User: What chemical problem does this site on bacterial ribosomal protein bL17 pose for a nanobody?

Target: MHRHGYKGRKFGRERDQRRALLKGLADALIIHESIETTKHKAKDLRPYTEKLITKAKKGGLHRRRQVISKLNTLDAAHKLFDDIAPKLVGRSSGYLRIVVTTTRRGDNAQMARISFVDDLKAPAKKAGEAKPTIKSAKVSDEKTEKGTK

Starting nanobody: QVQLVESGGGLVQAGGSLRLSCAASERTFRFYAMGWFRQAPGKEREFVAAIDFLGGETDYADSVKGRFTISRDNNKNTISLQMNSLKPEDTAVYYCAARPQVIPSSEEGDYSHWGQGTQVTVSS

Reply: The site mixes greasy and polar chemistry. The target's helices present Leu25, Ala28 and Ile31 alongside Asp27, His32 and Asp75, while a strand offers the backbone of Ser34 to Glu36. A binder has to cover nonpolar surface without leaving buried polar groups unpaired. Every structure and outcome here is computed, with no measurement behind it. Numbering runs sequentially along each chain and follows no antibody scheme.

User: The starting design is the incumbent, the best so far. How does it respond to Arg27→Leu + Phe53→Leu?

Reply: The pair is predicted to be severely damaging. In the binder's CDR1, Arg27 forms a salt bridge with target Asp75; in CDR2, Phe53 rests on target Gly24 and Leu25. Leucine offers neither the charge nor the broad ring, and the variant has no reliable placement. Either loss could be responsible.

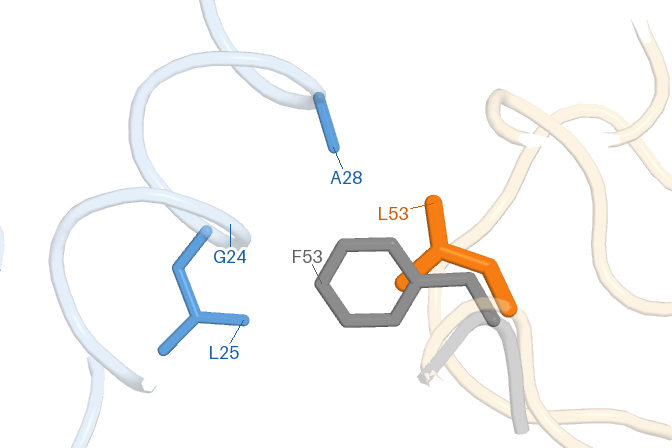
Phe53→Leu beside target Gly24, Leu25 and Ala28, with the old side chain gray, the new one orange and target residues blue. Dashes in these pictures mark polar contacts in a single prediction; some don't hold up in repeat predictions, and the text doesn't count them.

User: What about Pro100→Gln + Gln101→Trp, in CDR3?

Reply: These replacements are predicted to be very damaging. Pro100 only grazes target His32, but Gln101 hydrogen-bonds to the backbone of target Ser34 and Glu36 and lies against Ile35. No dependable complex emerges. Tryptophan probably cannot reproduce the amide's bonds, and losing proline may loosen the loop.

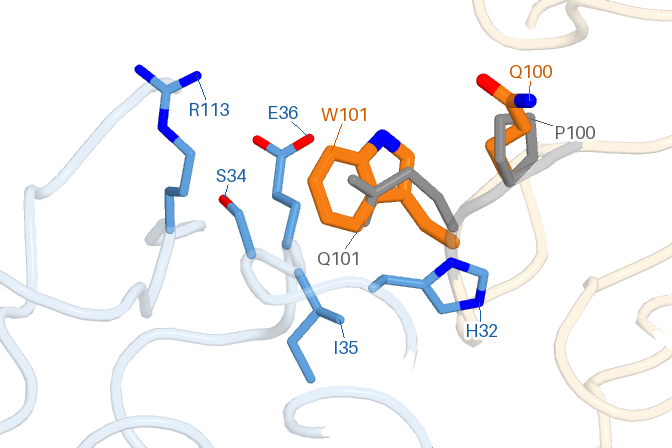
Pro100→Gln + Gln101→Trp near target His32, Ser34, Ile35 and Glu36.

User: And Tyr32→Ser + Ile103→Phe?

Reply: The predicted effect is heavily damaging. Tyr32 in CDR1 leans on target His32, and Ile103 in CDR3 on target Glu36 and Met111. Serine may be too short and phenylalanine too bulky, though the variant's position is too uncertain to tell.

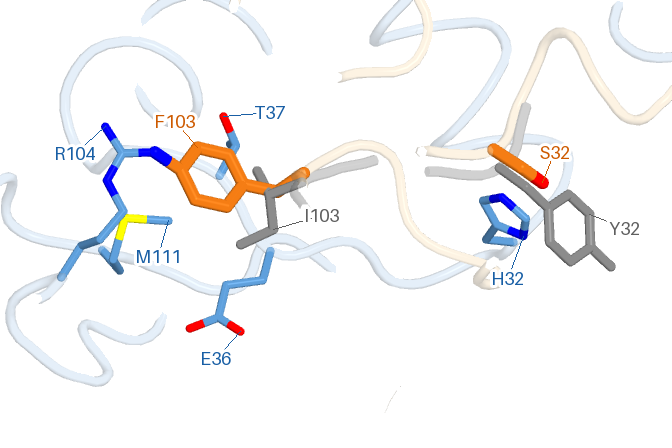
Tyr32→Ser + Ile103→Phe with target His32, Glu36 and Met111.

User: How does Arg27→Asn + Val102→Leu fare?

Reply: It is predicted to be severely damaging, with no convincing binding mode. Neutral asparagine cannot keep the salt bridge to target Asp75. Val102 in CDR3 nestles against target Leu25 and Ile35, where even one extra carbon might crowd the fit.

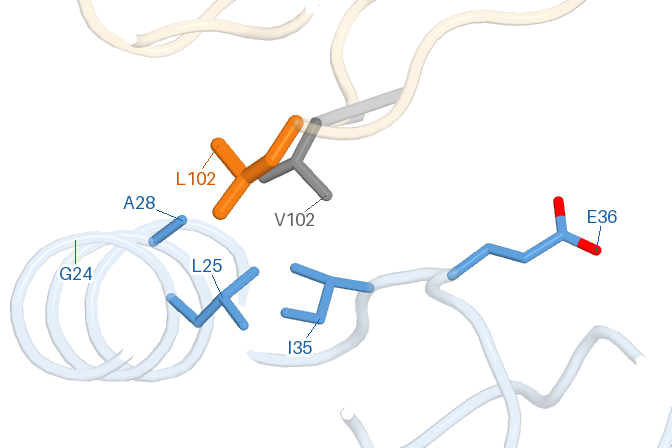
Val102→Leu among target Leu25, Ala28 and Ile35.

User: What follows from Phe31→Asp + Phe53→Asn?

Reply: This round is predicted to be very damaging, and the binder finds no settled position. Phe31 in CDR1 covers target Asp27, Ala28, Ile31 and Thr73, and its backbone hydrogen-bonds to His32. Aspartate there could repel target Asp27, while asparagine at 53 gives up the nonpolar cover for target Leu25.

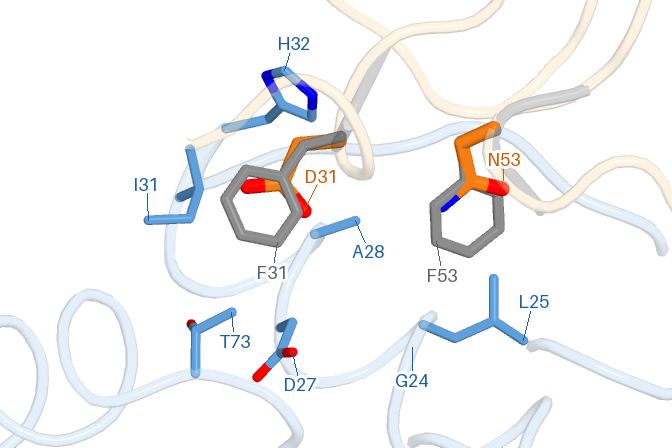
Phe31→Asp + Phe53→Asn, overlaid on the earlier pose, with target Leu25, Asp27 and Ile31.

User: Suppose the replacements are Glu57→Ser + Gln101→Gly.

Reply: Together they are predicted to be heavily damaging. Serine removes the CDR2 salt bridge from Glu57 to target Arg104, and glycine removes the side chain that bonds to the target strand. No trustworthy pose remains, and this round cannot apportion the blame.

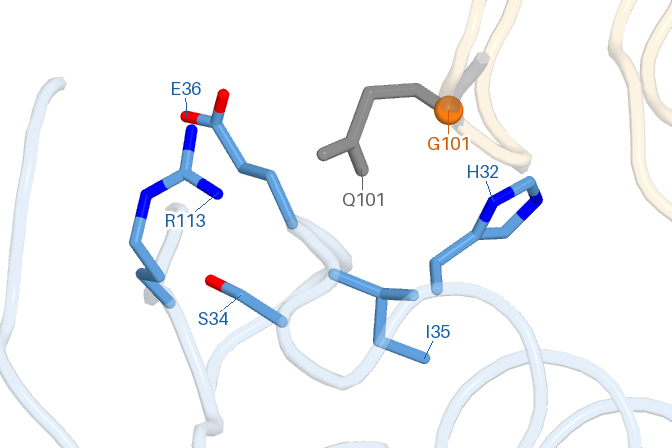
Gln101→Gly, overlaid on the earlier pose, beside target Ser34, Ile35 and Glu36.

User: What does Gly56→Glu do?

Reply: It is predicted to be advantageous, and becomes the incumbent. Neither residue at this CDR2 position touches the target consistently, although binder Arg30 in CDR1 now rests on target Thr73. The contacts do not really explain the gain; a change in loop shape or overall charge is possible.

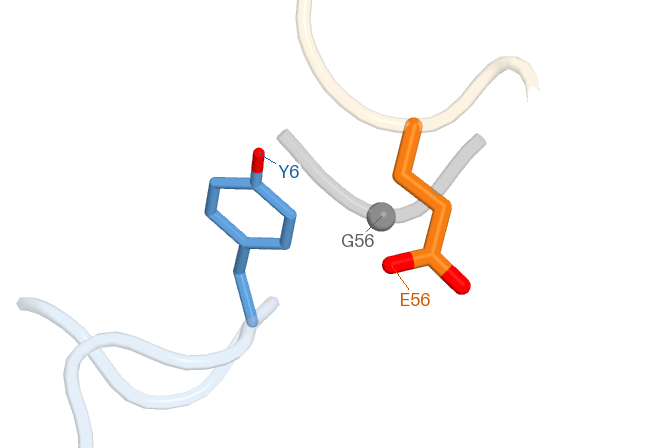
Gly56→Glu with target Tyr6.

User: With Glu56 in place, what about Thr28→Gly + Gln101→Ala?

Reply: The combination is predicted to be severely damaging, leaving the complex ill defined. Thr28 in CDR1 touches target Ile31, and glycine has no side chain to do so. Alanine at 101 has no amide to offer the target strand.

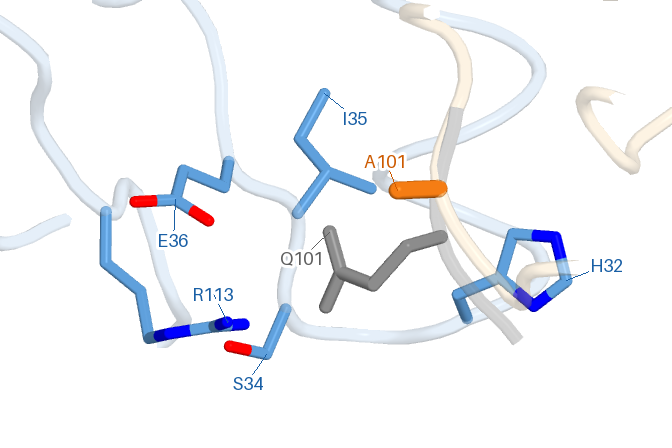
Gln101→Ala next to target Ser34, Ile35 and Glu36.

User: And Thr28→Val + Phe31→Thr?

Reply: This pair is predicted to be strongly advantageous, and both replacements carry forward. Val28 loses steady contact with target Ile31. Thr31 no longer reaches target Thr73, but keeps the packing on Asp27, Ala28 and Ile31 and the backbone hydrogen bond to His32. Binder Pro100 now settles against that histidine too. A smaller residue at 31 may let the loops seat better, although neither replacement is tested alone.

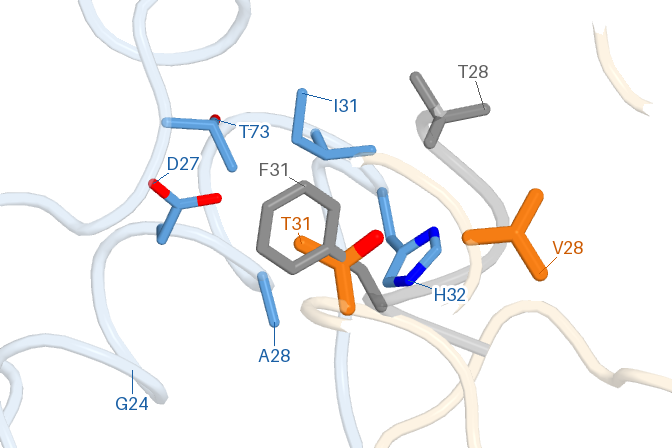
Thr28→Val + Phe31→Thr with target Asp27, Ala28, Ile31 and His32.

User: How does that incumbent take Arg30→Asn + Gln101→Thr?

Reply: The change is predicted to be very damaging, and no credible arrangement results. Asparagine may fall short of target Thr73, which Arg30 touches. Threonine can form hydrogen bonds, but probably lacks glutamine's reach to the target backbone.

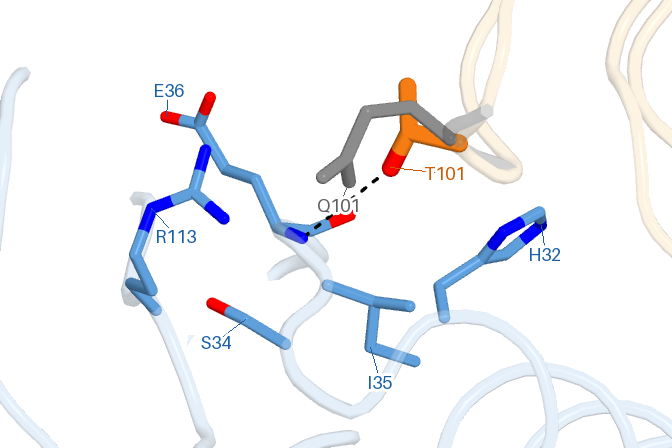
Gln101→Thr facing target Ser34, Ile35 and Glu36.

User: What about Arg30→Tyr + Gln101→Tyr?

Reply: These too are predicted to be heavily damaging, with the binder's placement in doubt. Rigid rings replace the flexible side chains that meet target Thr73 and the strand. Tyrosine has length and a hydroxyl, so the inference is that position 101 needs the amide's particular geometry, though Arg30 changes as well.

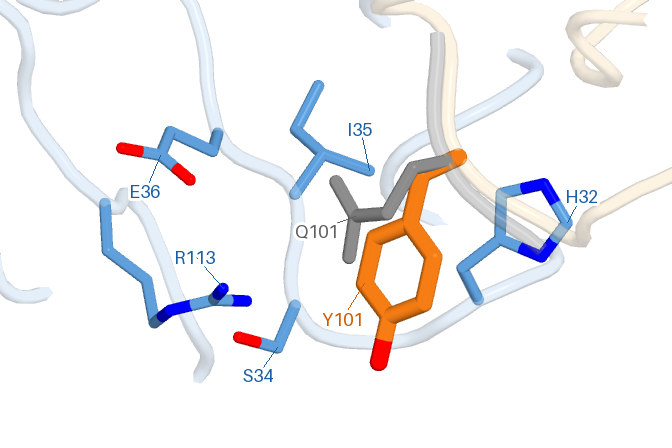
Gln101→Tyr, overlaid on the earlier pose, near target Ser34, Ile35 and Glu36.

User: What comes of Val28→Thr + Glu57→Gly?

Reply: The result is predicted to be advantageous, making this the incumbent. The restored Thr28 lies against target Ile31 and Asp75, where valine had no lasting contact; its methyl and hydroxyl plausibly suit that mixed surface. Gly57 gives up the salt bridge to target Arg104 and makes no steady contact. That bridge thus appears dispensable, which shifts suspicion for the Glu57→Ser + Gln101→Gly result toward position 101.

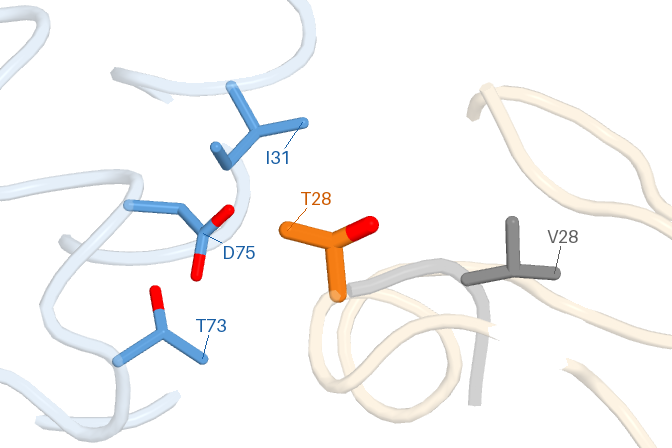
Val28→Thr, with the old binder overlaid on the new pose, beside target Ile31, Thr73 and Asp75.

User: And Arg27→Ile + Tyr32→Thr?

Reply: They are predicted to be severely damaging. Ile27 loses the salt bridge to target Asp75, Thr32 loses target His32, and neither finds another stable partner. Binder Thr28 also lets go of target Asp75, and binder Arg30 of target Thr73, suggesting that CDR1 loosens more widely.

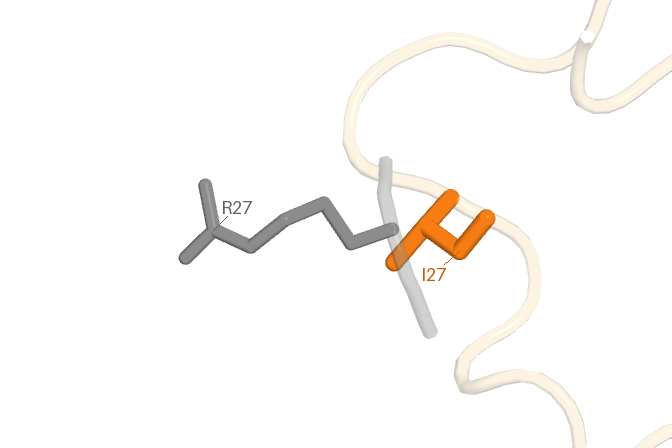
Arg27→Ile, with the old binder overlaid on the new pose and no target residue close enough to draw.

User: How about Phe53→Asn + Val102→Trp?

Reply: The outcome is predicted to be very damaging, without a well-defined complex. Both original residues press on target Leu25. Asparagine is likely too small and polar for that surface, and tryptophan too large for the space beside target Ile35.

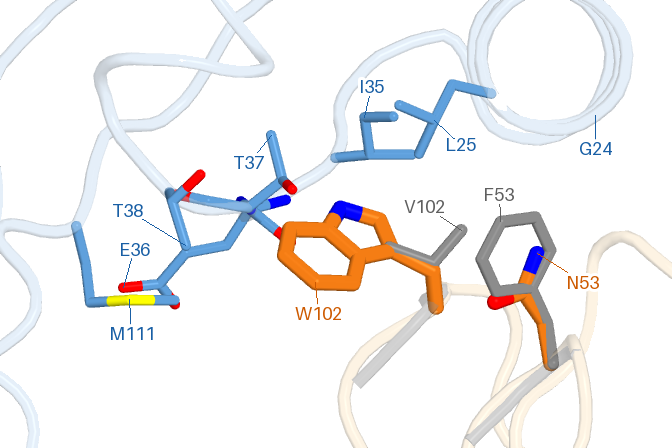
Phe53→Asn + Val102→Trp, overlaid on the earlier pose, with target Gly24, Leu25 and Ile35.

User: What happens with Thr31→Tyr + Val102→Phe?

Reply: This is predicted to be heavily damaging, and the pose becomes unreliable. In the incumbent, Thr31 also packs against target His32 and makes a further hydrogen bond to it, which tyrosine may disrupt. Since phenylalanine is accommodated at 31 in the starting design, crowding of target Leu25 and Ile35 by Phe102 is at least as plausible.

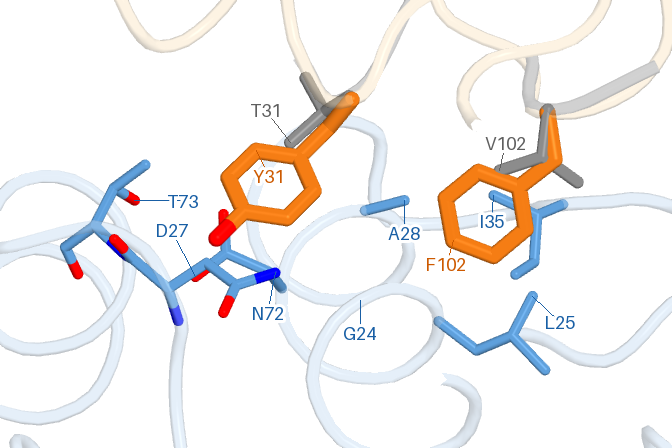
Thr31→Tyr + Val102→Phe, overlaid on the earlier pose, among target Leu25, Asp27, Ala28 and Ile35.

User: Which design is best overall?

Reply: The incumbent from round twelve, which differs from the start by Phe31→Thr + Gly56→Glu + Glu57→Gly. It is predicted to be far better than the start, with a confidently modelled interface, although binder Glu26 sits near the like charge of target Asp75.

Final nanobody: QVQLVESGGGLVQAGGSLRLSCAASERTFRTYAMGWFRQAPGKEREFVAAIDFLGEGTDYADSVKGRFTISRDNNKNTISLQMNSLKPEDTAVYYCAARPQVIPSSEEGDYSHWGQGTQVTVSS

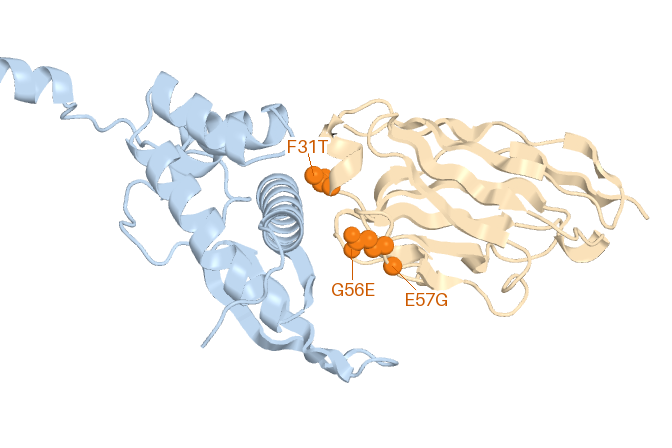
The final complex, with the target pale blue, the binder pale orange and side chains that differ from the start as orange spheres.

User: So what does this target want from a binder?

Reply: The predictions favor an interface carried by CDR1 and CDR3, with support from Phe53. In CDR1, they favor a positive Arg27 for target Asp75, small polar threonines at 28 and 31 around target Ile31, Arg30 against target Thr73, and an aromatic Tyr32 on target His32. In CDR3, they favor the Gln101 amide for the target's strand backbone, compact Val102 against target Leu25 and Ile35, and aliphatic Ile103 against target Met111. Phe53 supplies a nonpolar face for target Gly24 and Leu25. Glu56 is favored for unclear reasons, and the salt bridge from position 57 seems unnecessary.

The predictions discourage replacing Gln101, enlarging Val102 or Ile103, neutralizing Arg27, shrinking Tyr32 or Phe53, and placing an acid at 31. Each warning comes from paired replacements, so the individual contributions remain inferred.